Editing a nanobody against a bacterial adenylyltransferase

The target is a probable nicotinate-nucleotide adenylyltransferase from a Chloroflexota bacterium. Its site combines helix, strand and loop surfaces, with charged side chains lying among hydrophobic ones.

Target sequence: MTSALVAAPDTAQAPERTTRGPRRIGILGGTFDPPHVGHLWLATMAADAIGLDRVLFMPAAQPPHKRRRGLTRPTDRLVMTRLAIAGDDLFELTAIEMERPGPSYSIDSVDELERTYGTDAQLFLLMAADSLSSIDTWREPDALLARIEWVVGPRPGSPLPDRSLLEDRFGANASRIHLLEGPSLDVSSSDIRRRVAAGHAIRYLVPRGVEEFIAQQGLYRRR

Starting nanobody: QVQLQESGGGLVQAGGSLRLSCAASGRTSSLLEIGWFRQAPGKEREFVATVDLVLDIIVYADFVKGRFTLSRDNAKNMVYLQMNSLKPEDTAVYYCGALKIVHNRLIASNFGYWGQGTQVTVSS

Co-folded model of the target and the binder:
Amino acid sequence: MTSALVAAPDTAQAPERTTRGPRRIGILGGTFDPPHVGHLWLATMAADAIGLDRVLFMPAAQPPHKRRRGLTRPTDRLVMTRLAIAGDDLFELTAIEMERPGPSYSIDSVDELERTYGTDAQLFLLMAADSLSSIDTWREPDALLARIEWVVGPRPGSPLPDRSLLEDRFGANASRIHLLEGPSLDVSSSDIRRRVAAGHAIRYLVPRGVEEFIAQQGLYRRR
Amino acid sequence: QVQLQESGGGLVQAGGSLRLSCAASGRTSSLLEIGWFRQAPGKEREFVATVDLVLDIIVYADFVKGRFTLSRDNAKNMVYLQMNSLKPEDTAVYYCGALKIVHNRLIASNFGYWGQGTQVTVSS
Repeated sequence: MTSALVAAPDTAQAPERTTRGPRRIGILGGTFDPPHVGHLWLATMAADAIGLDRVLFMPAAQPPHKRRRGLTRPTDRLVMTRLAIAGDDLFELTAIEMERPGPSYSIDSVDELERTYGTDAQLFLLMAADSLSSIDTWREPDALLARIEWVVGPRPGSPLPDRSLLEDRFGANASRIHLLEGPSLDVSSSDIRRRVAAGHAIRYLVPRGVEEFIAQQGLYRRR
Repeated sequence: QVQLQESGGGLVQAGGSLRLSCAASGRTSSLLEIGWFRQAPGKEREFVATVDLVLDIIVYADFVKGRFTLSRDNAKNMVYLQMNSLKPEDTAVYYCGALKIVHNRLIASNFGYWGQGTQVTVSS
């Protein structure tokens, strides 16, 4: 009957049942200054390889591992991220890291995401290989790995580590790290910012809406 | 936690108007979308109108056809639905829904927070 659709608020939407398994949700953190096709491709490749039902883009308030002056306003980065994912049902957006002081990708963020998606959801933190190479600069990386599995995509100039190296660093929890194979895109936000400052085109490095917003707001221009 | 409270429902003659209000309280600073759904007896909850709080873009269901207007007061965390030219088929419980995660599909299962609902009855 339709009673599941009219039940109490916490069951008002009938759960969409598949044949089995909890929902699998990728989490893609980043500064997104700007978001670009490399981010979108990493999310897509991970979803294909790991069987993700959704990928949640989670802009950081402060970059956890990068020193950069002139960080674009959080509201502009949020707008650009929203524009970048528009029209794709695979992608979702949250601002939870922007509403909280302190370092990004905290255990508190994982707790909130688990409440949001339900305790039966499986969460995967997505990153590129260069992020993994600097993982020890993150807050409590071992504790984070114990709470959320990691999915690492290839990146030009940053080879994926051998499995044995992961085992040496993370012990038994190394099995919670998934290494992806696939094409890598040599696109970075810093290169895009430099191209705009130099008056060069960024067409096709970012989605059209992001490109238009950058131009309209005058982002990344040199004085 | 986010709490949503609707008000403004009631009985109205066909052709008449009502204004629904939704008050949002609690930890609202990370809400990314808020809006209105409705549910007639024996039917699924259906999208009426929402505002994307990031882009400040309002989207209406096709059946609205200019009869309803969504507006908001950000200082008070209030969202309004002005409903004009009401028809008997608009009779439903109207729910305010909100989410902290933006989705491209505007269906009830994508919303995480709901009010209790307010009844709108349009008599012929």

All structures and binding outcomes here are computed, and none has been tested by experiment. Residues are numbered sequentially along each chain, not by an antibody scheme. Each round edits the nanobody and compares it with the reference, the best design so far, beginning with the starting sequence.

Is the Arg105→Glu + Phe111→Arg variant predicted to be a poorer binder than the reference? Yes, much poorer. In the reference, Arg105 of CDR3 forms a salt bridge with target Asp89, although it also lies near the like-charged target Arg54. Phe111 has no lasting target contact. The variant cannot be placed reliably on the target. An acid facing Asp89 is a plausible cause, but the edit at 111 may contribute.

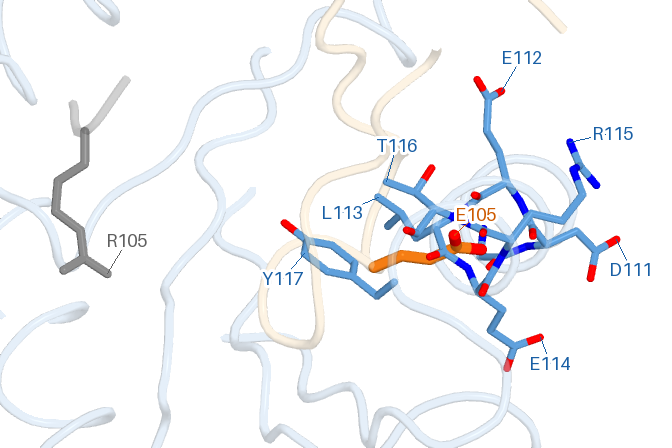
Arg105→Glu, overlaid on the earlier pose with target residues Val110 to Tyr117, showing the old side chain in gray, the new in orange and the target in blue. Dashes in these pictures mark polar contacts in a single prediction; the text counts only contacts that most of the models share.

What is the predicted verdict on Val102→Ile: tighter, looser or the same binding? Tighter. This CDR3 residue rests against target Arg82 and makes a backbone hydrogen bond with target Leu93. Isoleucine keeps both and adds packing against Leu93 as the nanobody repositions. Its extra carbon probably fills space while preserving the branched shape that suits an extended backbone. Ile102 joins the reference.

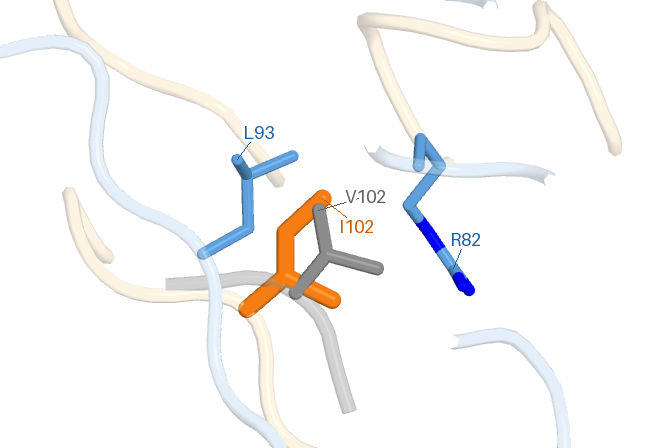
Val102→Ile with target Arg82 and Leu93.

Is Asp52→Gln + Asn104→Ser a predicted improvement over the reference? No, it is a large step backward. Asp52 in CDR2 pairs with target Arg82, while Asn104 in CDR3 hydrogen bonds to target Asp89 and the backbone of Gly87. No dependable binding arrangement emerges for the variant. Glutamine lacks the charge and serine has less reach, so either edit could be responsible.

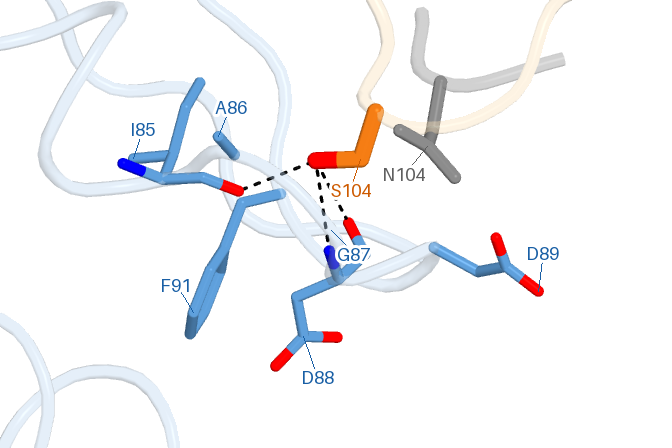
Asn104→Ser beside the target loop containing Gly87, Asp88 and Asp89.

Does Ile101→Leu + Ile102→Lys make a poorer binder in the prediction? Yes, by a wide margin. Ile101 in CDR3 nestles among target Leu56, Glu92, Thr116 and Tyr117, and Ile102 lies against target Arg82 and Leu93. After the edits, the nanobody's placement is uncertain. Lysine would bring a positive charge close to Arg82 and leucine branches differently from isoleucine, but their effects cannot be separated.

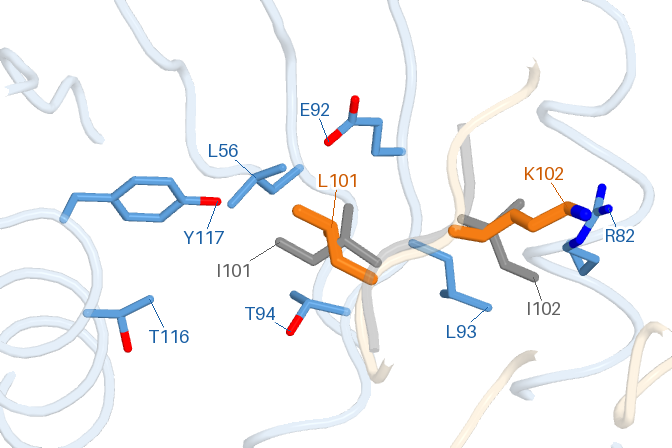
Ile101→Leu + Ile102→Lys among target Leu56, Arg82, Glu92, Leu93 and Tyr117.

Is binding with Ser30→Gly + Leu55→Val expected to be tighter, looser or unchanged? Tighter. Ser30 in CDR1 touches target Ala95 and hydrogen bonds to Glu99 through both side chain and backbone; glycine retains only the backbone bond. In CDR2, Leu55 touches target Arg82 and Leu83, whereas valine touches just Arg82. These losses do not explain the gain, though smaller residues might let the loops settle more easily. Both edits are carried forward.

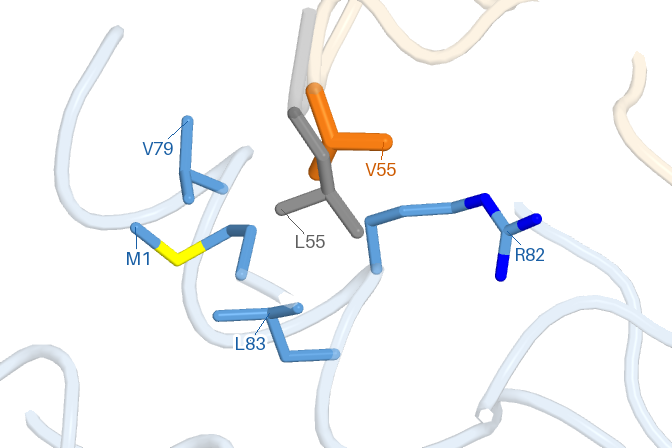
Leu55→Val near target Val79, Arg82 and Leu83.

Does Leu31→Asn + Asp52→Ser improve predicted binding over the reference? No, it is a major setback. Leu31 in CDR1 has no consistent target contact, but Asp52 supplies the salt bridge to target Arg82. The variant finds no convincing fit. As with glutamine at 52, the lost charge is a suspect, although the companion edit again prevents a firm conclusion.

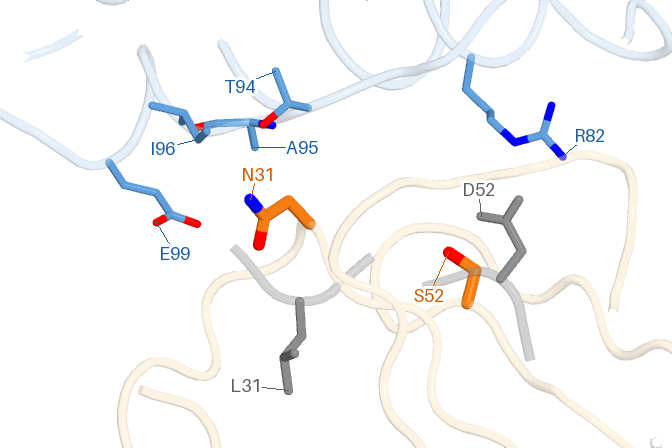
Leu31→Asn + Asp52→Ser, overlaid on the earlier pose with target Arg82, Thr94, Ala95 and Glu99.

Is the Asn104→Ser + Arg105→Glu variant modelled as a poorer binder? Yes, far poorer. In the current reference, Arg105 forms salt bridges with two target acids, Asp10 and Asp89. Glutamate loses both and merely grazes target Arg54. Ser104 hydrogen bonds to Arg54 and the Asp89 backbone, but gives up asparagine's contacts with target Gly87 and Asp88, and the nanobody moves. The new bonds probably cannot make up for reversing the charge at an acidic patch.

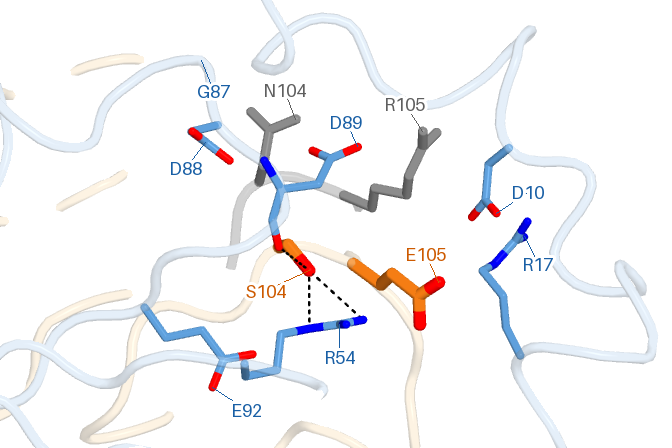
Asn104→Ser + Arg105→Glu with target Asp10, Arg54, Gly87, Asp88 and Asp89.

What is the computed verdict on Gly30→Tyr + Leu106→Val: tighter, looser or the same? Looser. Tyrosine spreads over target Ala95, Met98 and Glu99, but the backbone bond to Glu99 disappears. In CDR3, Leu106 leans on target Pro9, while the shorter valine only brushes Thr11. The nanobody resettles, with Lys100 gaining a salt bridge to target Glu112 and Arg105 losing its bridge to Asp10. Weaker attachment to the target's N-terminal loop may outweigh the gains.

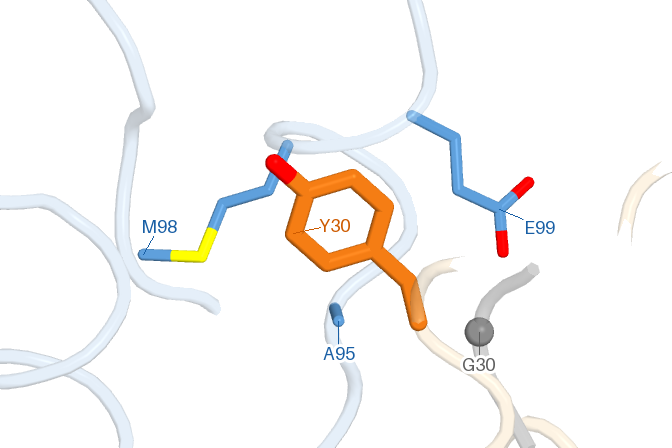
Gly30→Tyr with target Ala95, Met98 and Glu99.

Is Ile101→Leu + Ile102→Ala expected to improve on the reference? No, it falls far behind. Leu101 still reaches target Leu56 and Tyr117, but exchanges Glu92 and Thr116 for Thr94. Ala102 keeps the backbone bond to target Leu93 and touches both it and Arg82. The binding arrangement changes, and neighboring His103 loses its hydrogen bonds to target Arg54 and Asp89. The two isoleucines may help position this whole stretch of CDR3, though neither edit is isolated.

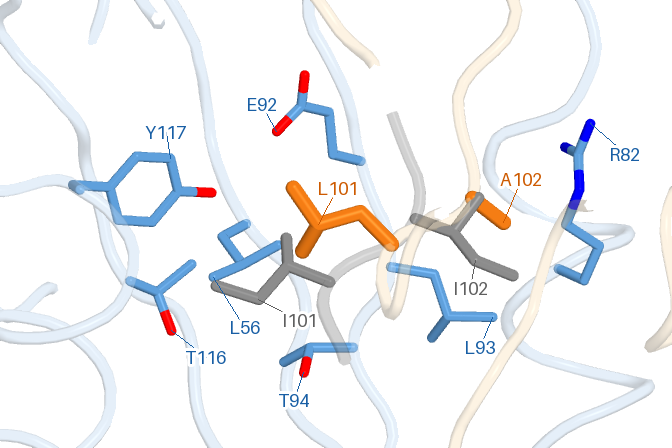
Ile101→Leu + Ile102→Ala among target Leu56, Arg82, Leu93, Thr94 and Tyr117.

Is Ser29→Leu + Leu99→Thr predicted to bind more poorly than the reference? No, it is predicted to be a much better binder. Ser29 in CDR1 hardly reaches target Glu99, whereas leucine lies against it. The nanobody's own residue 99, in CDR3, makes no sustained target contact before or after. Nearby, Lys100 gains a backbone hydrogen bond to target Thr94 and Ile102 regains contact with Leu93, while Asn104 leaves Asp88. Added packing, a better-seated CDR3 or both could explain the gain. The pair enters the reference.

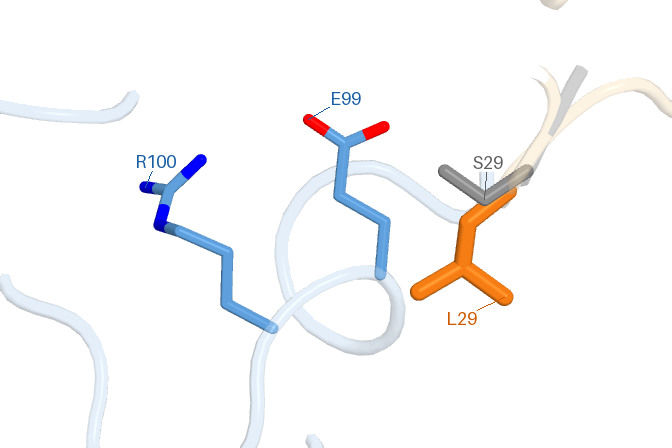
Ser29→Leu with target Glu99 and Arg100.

Should Leu32→Pro + Val54→Arg give tighter, looser or the same binding in the model? Much looser. Leu32 in CDR1 covers target Leu93 and Thr94, and proline holds neither. Val54 in CDR2 sits against target Leu78, Val79 and Arg82; arginine keeps only Leu78 of these and forms a salt bridge with target Glu99. The displaced nanobody also loses contact with target Pro9 and Thr11. New charge pairing appears to be a poor trade for this hydrophobic fit.

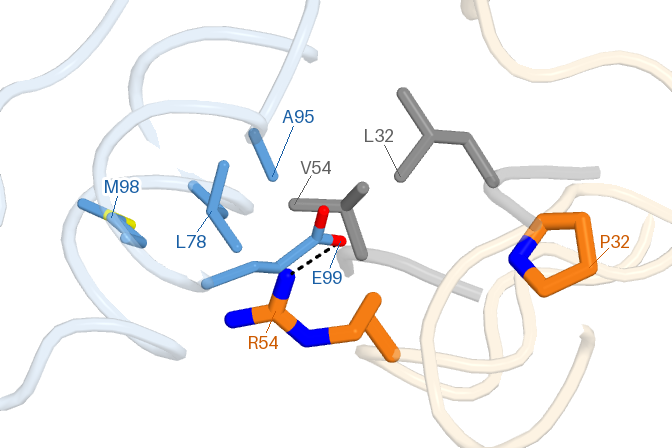
Leu32→Pro + Val54→Arg near target Leu78, Ala95, Met98 and Glu99, with the old binder overlaid on the new pose.

Is Asp52→Trp an improvement in predicted binding? No, it is a step backward. Tryptophan replaces the salt bridge to target Arg82 with packing against Leu78, Arg82 and Leu93. The nanobody shifts, pulling Leu32 off target Leu93 and Thr94, and Val54 off target Val79. This single edit shows that aspartate is favored over the large ring, probably for both its charge and its size.

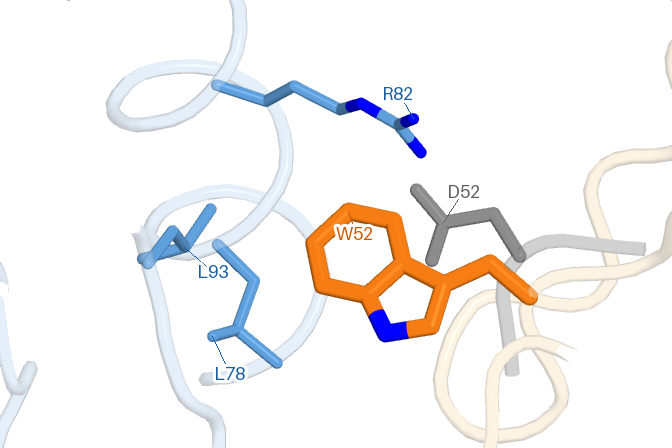
Asp52→Trp with target Leu78, Arg82 and Leu93, the old binder overlaid on the new pose.

Is Gly30→Arg + Arg105→His expected to be a poorer binder than the reference? Yes, poorer. Gly30 now only skims target Glu99, whereas arginine rests against it and forms a salt bridge with target Glu112. His105 hydrogen bonds to target Asp10 and Asp89 in place of the two salt bridges and no longer reaches Ala14. Ile101 also loses target Leu56. Histidine, shorter and mostly neutral, probably suits the acids less well, though Arg30 may share the cost.

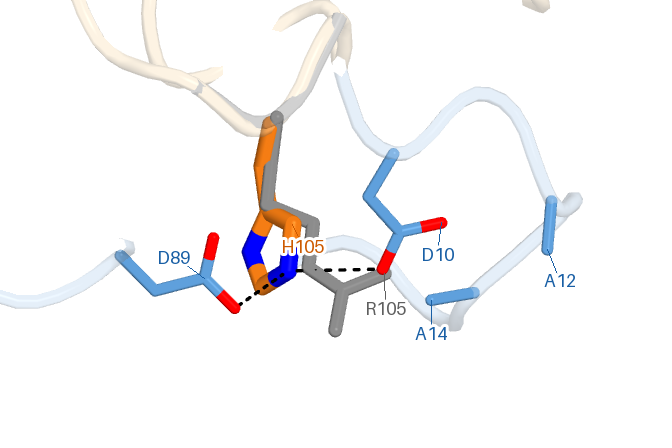
Arg105→His with target Asp10, Ala12, Ala14 and Asp89.

What is the predicted verdict on Val54→Trp: tighter, looser or the same? Far looser. Tryptophan keeps target Leu78 but trades Val79 and Arg82 for Ala95 and Met98. As the nanobody moves, Glu33 gains a salt bridge to target Arg82, but Phe47 loses target Thr11, Val55 loses Arg82 and Ile102 loses its packing with Leu93. The ring seems too bulky for valine's place, consistent with the result for the arginine-containing variant.

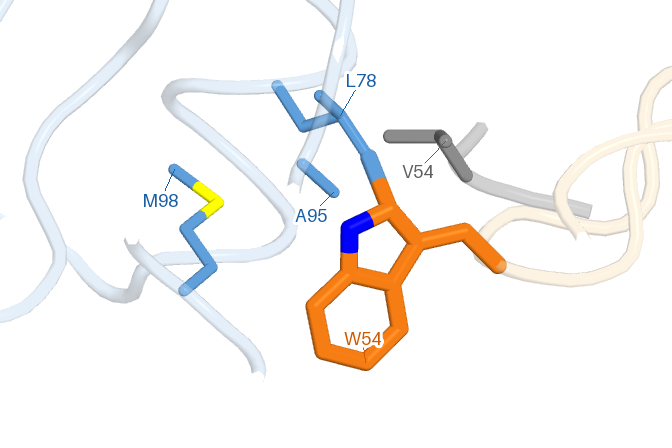
Val54→Trp near target Leu78, Ala95 and Met98, with the old binder overlaid on the new pose.

The best design overall carries Ser29→Leu + Ser30→Gly + Leu55→Val + Leu99→Thr + Val102→Ile. It is predicted to bind far better than the start, with a confidently modelled interface.

Final nanobody: QVQLQESGGGLVQAGGSLRLSCAASGRTLGLLEIGWFRQAPGKEREFVATVDLVVDIIVYADFVKGRFTLSRDNAKNMVYLQMNSLKPEDTAVYYCGATKIIHNRLIASNFGYWGQGTQVTVSS

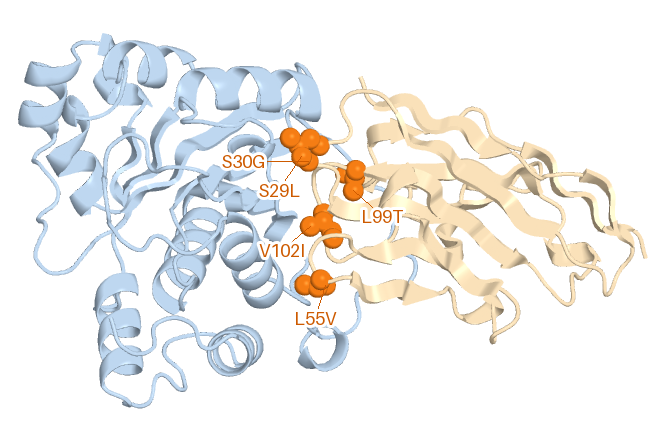
The whole final complex, with the target pale blue, the nanobody pale orange and the side chains that differ from the start as orange spheres.

For this target, the predictions favor a hydrophobic center supported by matched charges. Nanobody Ile101 fits by target Leu56 and Tyr117, while Ile102 and Leu32 cover target Leu93, and the backbones of 100 and 102 bond to target Thr94 and Leu93. Position 54 calls for a compact hydrophobic side chain against target Leu78 and Val79. Position 52 favors aspartate opposite target Arg82, and 105 favors arginine between target Asp10 and Asp89. Polar His103 and Asn104 add hydrogen bonds around Asp89, and Leu106 rests on target Pro9.

The predictions also favor Leu29 with Thr99, and Gly30 with Val55, each tested only as a pair. They count against bulky residues at 52 or 54 and, less decisively because the edits were paired, against losing the charge at 52 or 105, replacing the two isoleucines or enlarging residue 30. A new contact seems worth little if it moves the nanobody away from those it already has.